Engineer: How does a small protein grip a surface where hydrophobic side chains, charged groups and exposed backbone lie side by side? That is the problem posed by a helix and neighbouring strands of the RelE/StbE replicon stabilization toxin from Euryarchaeota.

The target sequence is: MNEVERKRCVDSLKKLGEDPFTPRSGVSIKKLKGEKRTMYRLRVGDIRFEYFVDGKTVYVVEAFRRGRGYR

The starting 83-residue minibinder is: QLRLEKYKNNPYFKDAKDATIVKEREIKLDDDYSLYILIVEDKDGNRYRYLFFTRRDEEGKEEIINLFKYDRDGKKLKFFKLQ

In silico complex, binder last:
Amino acid sequence: MNEVERKRCVDSLKKLGEDPFTPRSGVSIKKLKGEKRTMYRLRVGDIRFEYFVDGKTVYVVEAFRRGRGYR
Amino acid sequence: QLRLEKYKNNPYFKDAKDATIVKEREIKLDDDYSLYILIVEDKDGNRYRYLFFTRRDEEGKEEIINLFKYDRDGKKLKFFKLQ
């Protein structure tokens, strides 16, 4: 059952909105390379969220499970 | 689309009630839960972005249970809990 996974996603996404740049406990952030715009990835267990930041706004543009990450 | 019709009456999507879907992406988490990215555009060209979870009931009907959307000013990702 993935209720735990959903709650972890919700909690991490709330924390991301407070500070989308600083990796910290419960907020696993990686800066991605090779794009015209700086992209970031938030990891929550097996789920990844890709986002960018414009000013103070976080734009989540993609989400996927590991193992199918480029699709 | 069936998902567009279920969004138009939801009060958390009232900014999108006369809008068209620009992007709708479902990521199935398991048999019970999915995650959606939804981008819509109103007649004035304003875009609204939503990130939300759904839960499927025993009949397969989806219910939105958690929603994050940007406010009108686009300053922060905001969390909204749906019933």

Analyst: Every structure and outcome here is computed, with no experimental confirmation. Each trial alters the best binder so far, the template, and is compared with it.

Engineer: Does Phe68 to Ala hurt binding?

Analyst: Yes, it is predicted to hurt, so Phe68 stays. Its ring rests on Val10, Leu13 and Lys14 of the target helix, and with Ala no reliable bound arrangement emerges. A methyl group probably covers too little of that surface.

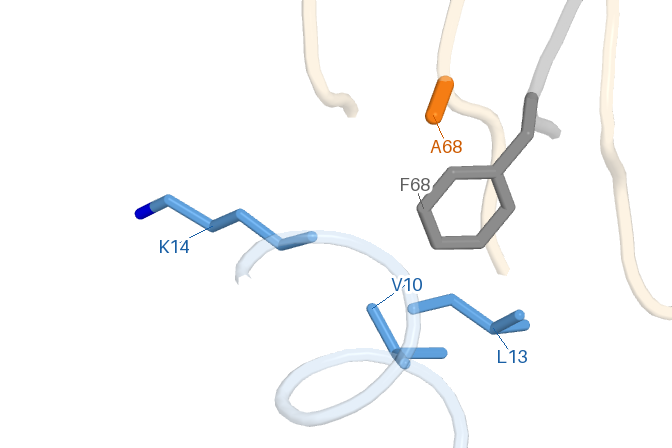
Binder Phe68 to Ala, with the old side chain gray, the new one orange, and target Val10, Leu13 and Lys14 blue. These views use one predicted model apiece and draw its polar contacts as dashes; the text goes by what most predictions agree on, which may be fewer bonds.

Engineer: What would you anticipate from Arg49 to Glu?

Analyst: Essentially no change in predicted binding, and the template stands. Both side chains lie against target Tyr59, while Glu also touches target Val60 and hydrogen-bonds to its backbone. The sign of the charge seems to matter little here.

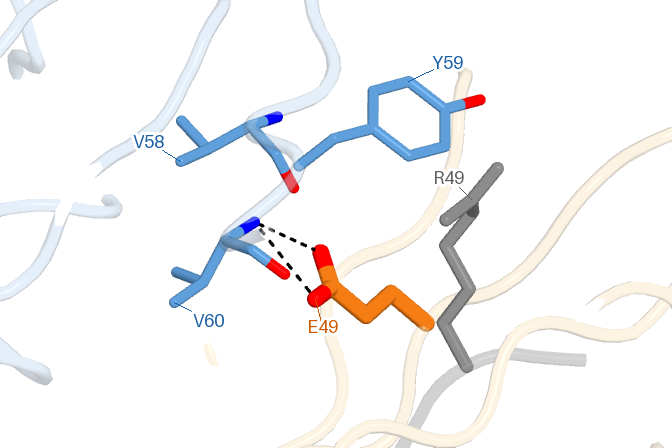
Binder Arg49 to Glu beside target Val58, Tyr59 and Val60.

Engineer: Is Arg49 to Tyr worth pursuing?

Analyst: Yes, it is predicted to bind far better and becomes the template. Tyr keeps the contact with target Tyr59 and adds Val61, plausibly because a broad ring suits this hydrophobic stretch of strand. Binder Ile27, Leu29 and Ile37 also gain contacts with target Phe64, Arg6 and Ala63, respectively.

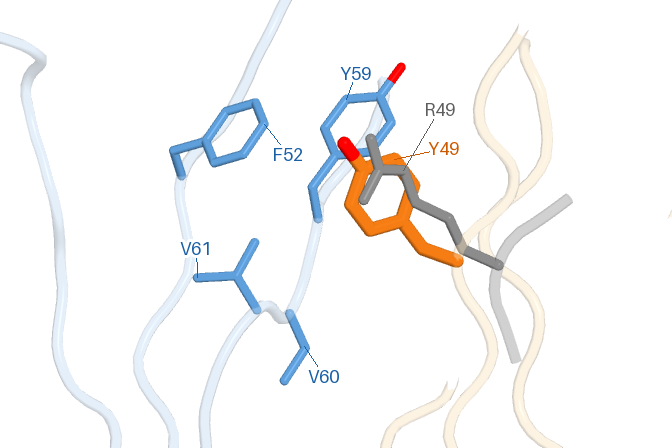
Binder Arg49 to Tyr among target Phe52, Tyr59, Val60 and Val61.

Engineer: Would Ile37 to Leu be a step backward?

Analyst: No, a predicted step forward, and Leu37 is kept. On the binder's second strand, Ile meets target Val60 and Ala63, whereas Leu lies along Val60, Val61 and Glu62. Moving the branch farther from the backbone may improve the fit, even though binder Tyr49 loses touch with target Val61.

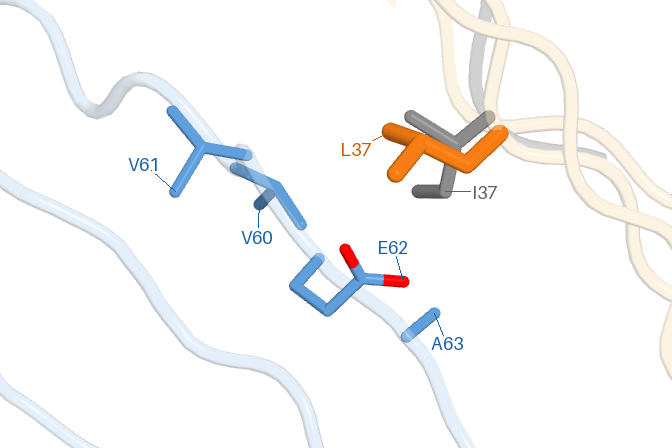
Binder Ile37 to Leu along target Val60, Val61, Glu62 and Ala63.

Engineer: Tighter or looser after Asp30 to Ser, Lys81 to Gly and Leu82 to Ile together?

Analyst: Looser, by prediction, so none is kept. Binder position 30 trades a backbone hydrogen bond to target Glu5 for contact with Asn2. Binder position 81 stays unengaged, and Ile82 just grazes target Arg6, where Leu has no lasting contact. The lost bond may matter, but no substitution is isolated.

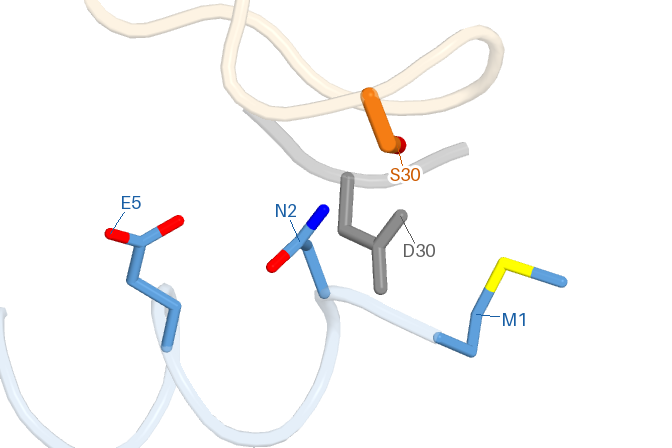
Binder Asp30 to Ser near target Met1, Asn2 and Glu5.

Engineer: How would Ile39 to Leu change the interaction?

Analyst: It is expected to weaken it greatly, so Ile39 stays. Ile sits against target Val61, and the Leu variant cannot be placed confidently on the target. Branching next to the backbone, which generally suits strands, may be needed here, although the same swap helps at binder position 37.

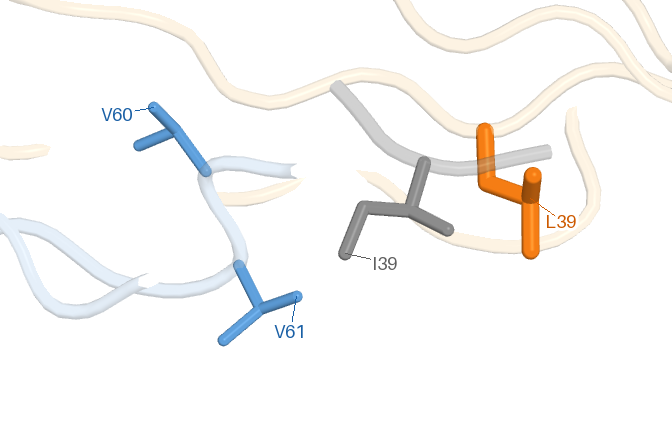
Binder Ile39 to Leu beside target Val60 and Val61.

Engineer: Does Asn66 to Asp hurt binding?

Analyst: No, modelled binding is essentially unchanged, and the template keeps Asn. From the binder's fourth strand, Asn hydrogen-bonds to target Arg6 and touches Val10. Asp forms a salt bridge with that arginine but leaves the valine, so gain and loss may cancel.

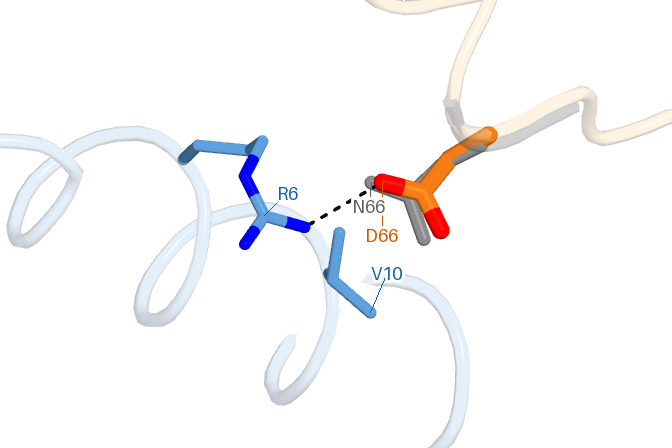
Binder Asn66 to Asp with target Arg6 and Val10.

Engineer: What outcome would you expect from Leu82 to Met?

Analyst: Essentially no computed change, so Leu82 remains. Near the binder's C terminus, neither side chain consistently reaches the target, which presumably leaves little to gain or lose.

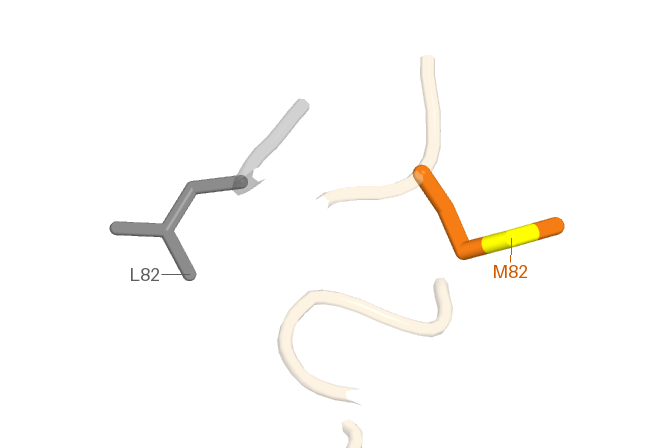
Binder Leu82 to Met, with the old binder laid onto the new pose and no target residue close enough to draw.

Engineer: Is the Leu35 to Lys variant worth pursuing?

Analyst: No, it is predicted to bind far worse and is dropped. Leu35, on the binder's second strand, nestles against target Phe49, while Lys yields no dependable model of the complex. Burying a charge against that hydrophobic patch is probably costly.

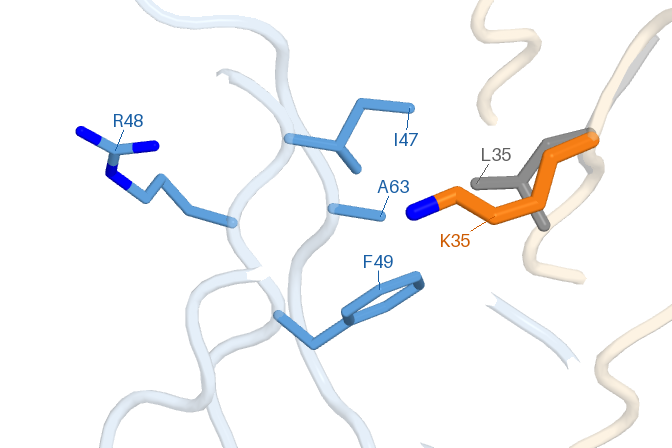
Binder Leu35 to Lys, laid onto the earlier design's pose, near target Ile47, Arg48, Phe49 and Ala63.

Engineer: Would combining Lys17 to Arg, Asn66 to Asp and Phe79 to Tyr be a step backward?

Analyst: No, predicted binding improves, and all three enter the template. Binder Asp66 replaces a hydrogen bond to target Arg6 with a salt bridge, this time retaining Val10. Binder Tyr79 touches target Val10 as well as the Lys14 that Phe reaches. Neither residue at binder loop position 17 holds a contact. Since Asp66 alone is neutral, the gain presumably involves the others or the combination, but none can take sole credit.

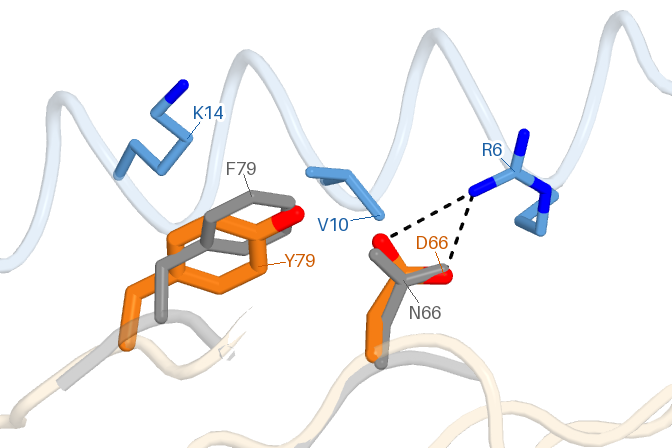
Binder Phe79 to Tyr and Asn66 to Asp facing target Arg6, Val10 and Lys14.

Engineer: Tighter or looser with Lys23 to Arg, Lys28 to Arg and Tyr79 to Lys?

Analyst: Looser in the prediction, so the template holds. The arginines preserve the lysines' links to target Val61, Glu62 and Arg65. Binder Lys79, however, gives up the ring's contacts with target Val10 and Lys14, and binder Asp30 loses its bonds to target Glu5. The missing ring is a plausible cause, though it is not isolated.

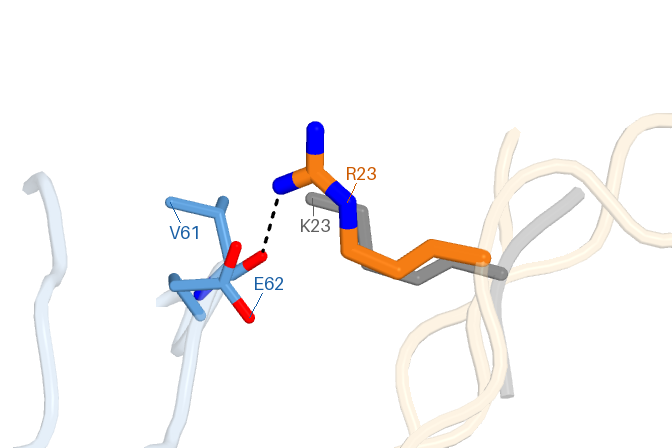
Binder Lys23 to Arg beside target Val61 and Glu62.

Engineer: How would Asp30 to Ser, Asp31 to Glu and Tyr79 to Phe change the interaction?

Analyst: They are predicted to weaken it sharply and are discarded. Binder Asp30 hydrogen-bonds to the backbone of target Val4 and Glu5, and binder Asp31 to that of target Glu3. Afterwards, Ser merely touches target Asn2 and Glu disengages. Phe retains the tyrosine's contacts, so suspicion falls on the lost bonds near the target's N terminus.

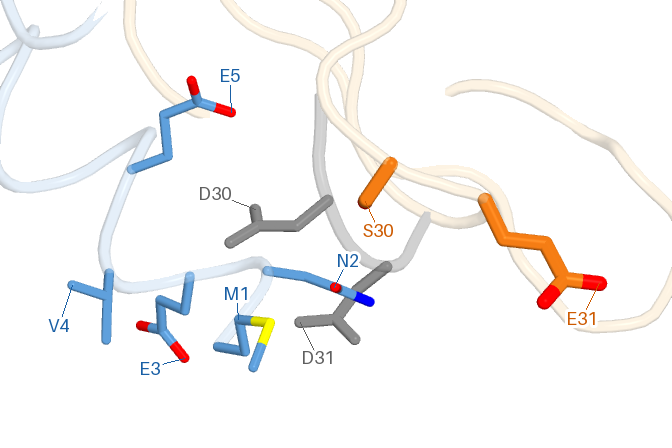
Binder Asp30 to Ser and Asp31 to Glu along target Met1 through Glu5.

Engineer: Does Lys75 to Glu hurt binding?

Analyst: No, computed binding is about the same, and Lys75 stays. Either residue in this binder loop hydrogen-bonds to target Thr57 through its own backbone, which probably explains why reversing the charge is tolerated.

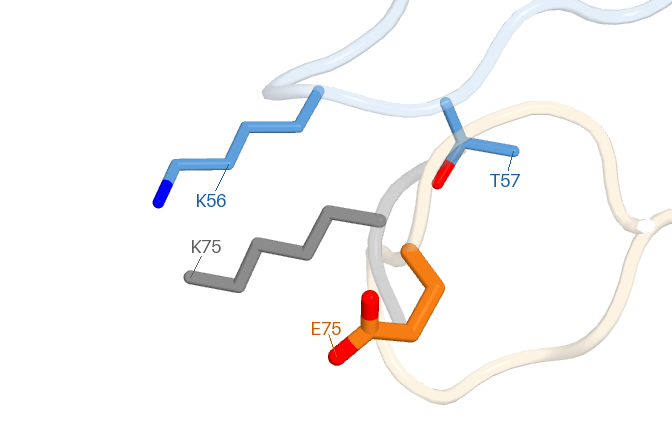
Binder Lys75 to Glu near target Lys56 and Thr57.

Engineer: What would you anticipate from Asp66 to Asn, Lys69 to Glu and Tyr79 to Phe?

Analyst: A decline in predicted binding, so none carries forward. Binder position 66 falls back from a salt bridge to a hydrogen bond with target Arg6 and loses Val10, while binder Phe68 loses target Lys14. Binder position 69 remains out of steady contact, and 79 keeps its partners. A poorer grip on the helix may be responsible, but the substitutions cannot be separated.

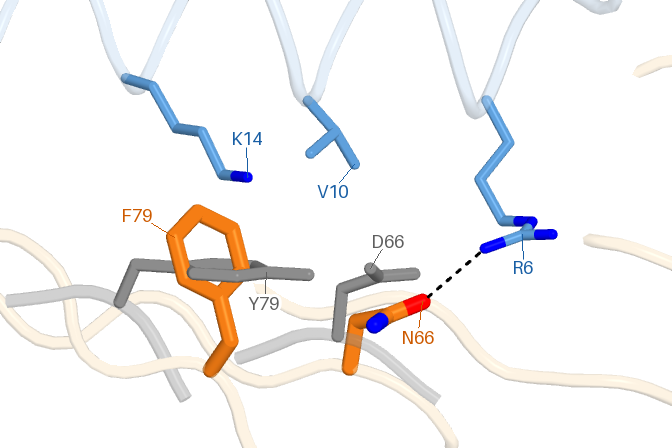
Binder Tyr79 to Phe and Asp66 to Asn with target Arg6, Val10 and Lys14.

Engineer: Is Leu29 to Tyr worth pursuing?

Analyst: No, it is modelled to bind worse, and Leu29 remains. On the binder's first strand, Leu lies against target Glu5 and Arg6, whereas Tyr reaches Met1, Ile47 and Arg65. Binder Asp30 also loses its hydrogen bonds to target Glu5, suggesting that the bulkier ring disturbs its neighbour.

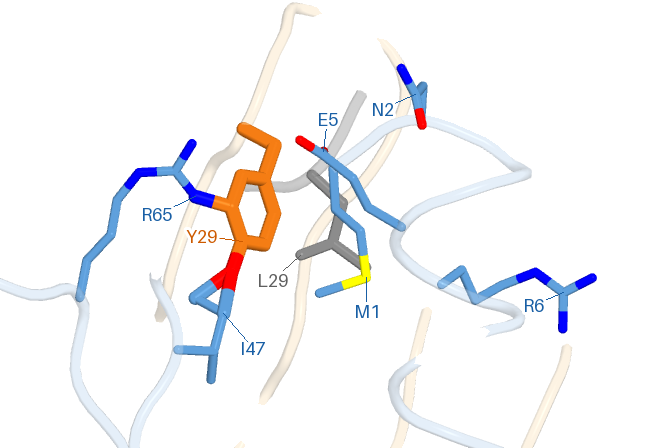
Binder Leu29 to Tyr among target Met1, Asn2, Glu5, Arg6, Ile47 and Arg65.

Engineer: Would Leu51 to Tyr be a step backward?

Analyst: Yes, predicted binding worsens greatly, so Leu51 stays. From the binder's third strand, Leu spans target Leu13, Phe49 and Val60, where helix meets sheet. Tyr retains only the valine, and binder Asp30 again loses its bonds to target Glu5. This hydrophobic junction probably cannot accommodate a larger ring with a polar tip.

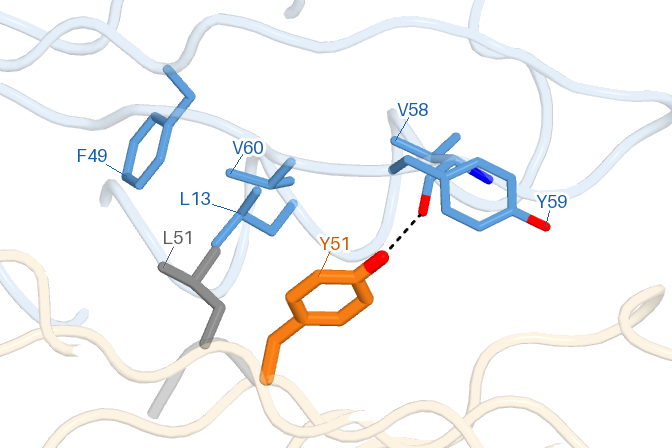
Binder Leu51 to Tyr among target Leu13, Phe49, Val58, Tyr59 and Val60.

Engineer: Tighter or looser after Asp18 to Gly?

Analyst: Neither, really, according to the prediction, and the template is unchanged. This binder loop position has no persistent contact with the target either way, so its side chain seems dispensable.

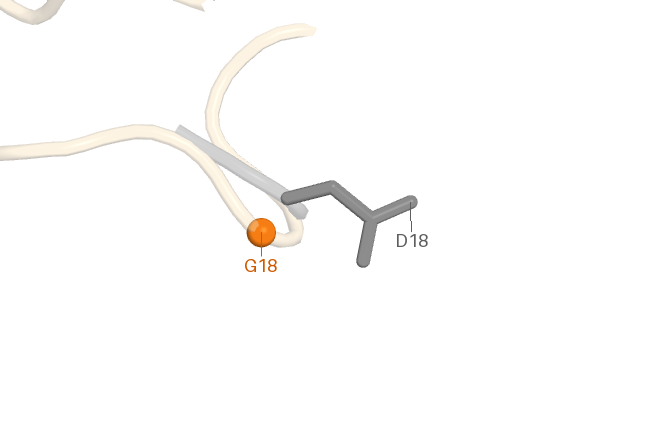
Binder Asp18 to Gly, with no target residue near enough to draw.

Engineer: How would Asp18 to Gly, Asp30 to Ser and Leu37 to Ala together change the interaction?

Analyst: They are expected to weaken it greatly and are not kept. Binder Ser30 exchanges the bonds to target Val4 and Glu5 for contact with Asn2. Binder Ala37 only brushes target Ala63, whereas Leu covers Val60 through Glu62. Binder Lys28 also loses its backbone bond to target Arg65. Since Gly18 alone is neutral, the other substitutions are likelier causes, in unknown proportions.

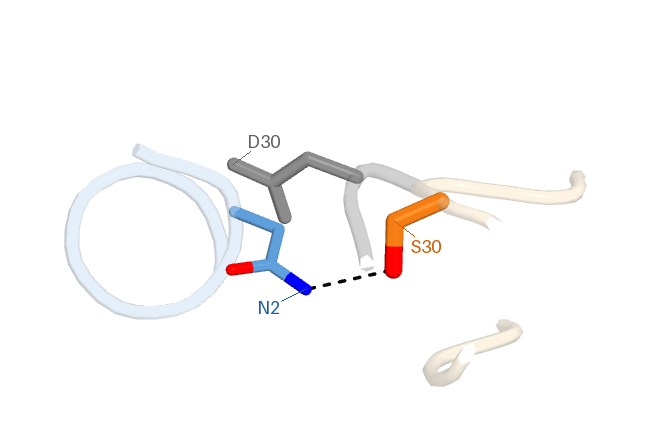
Binder Asp30 to Ser near target Asn2, with the old binder laid onto the new pose.

Engineer: Does Tyr49 to Gln hurt binding?

Analyst: Yes, the predicted loss is large, so Tyr49 stays. Gln still touches target Tyr59 and even adds hydrogen bonds to the backbone of Val58 and Val60, but binder Leu29 and Asp30 lose contacts with target Glu5. With Arg and Glu also trailing Tyr, aromatic packing seems more valuable here than extra polar bonds.

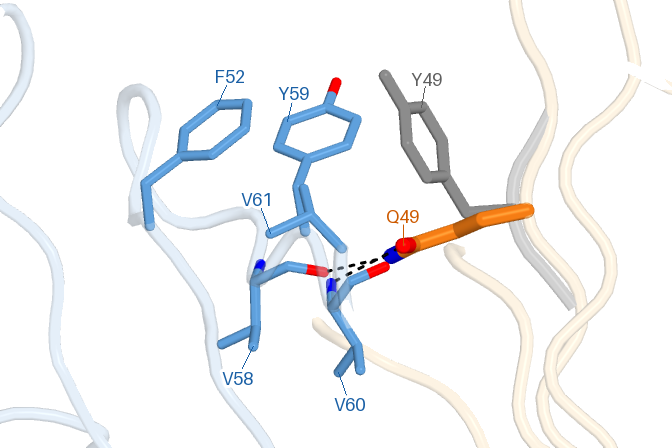
Binder Tyr49 to Gln beside target Phe52 and Val58 through Val61.

Engineer: Which design comes out best overall?

Analyst: The one carrying Lys17 to Arg, Ile37 to Leu, Arg49 to Tyr, Asn66 to Asp and Phe79 to Tyr. It is predicted to bind far better than the start, with a confidently modelled interface.

Its sequence is: QLRLEKYKNNPYFKDARDATIVKEREIKLDDDYSLYLLIVEDKDGNRYYYLFFTRRDEEGKEEIIDLFKYDRDGKKLKYFKLQ

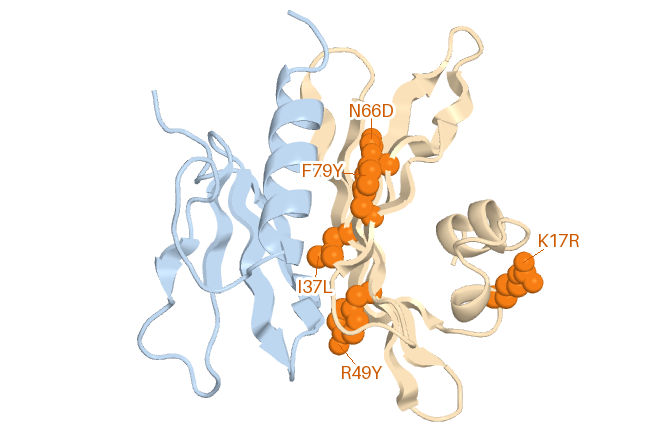
The final complex, with the target pale blue, the binder pale orange, and side chains that differ from the start as orange spheres.

Engineer: What does this target want from a binder?

Analyst: The predictions favor a closely fitted hydrophobic face. Against the target's strands, that means an aromatic ring at binder position 49, Leu at 35 and 37, and Ile at 39, with Leu51 at the junction with the helix. Binder Phe68 and Tyr79 cover that helix, alongside Phe53, whose role rests on modelled contacts alone.

Around this face, they favor binder Asp30 and Asp31 bonding to the target's N-terminal backbone, and binder Asp66 opposite target Arg6, although that support comes from combined substitutions. Binder positions 18, 75 and 82 tolerate the changes tried. The predictions argue against a charge at binder position 35, Tyr at 29 or 51, Leu at 39, and removing the ring at 49 or 68.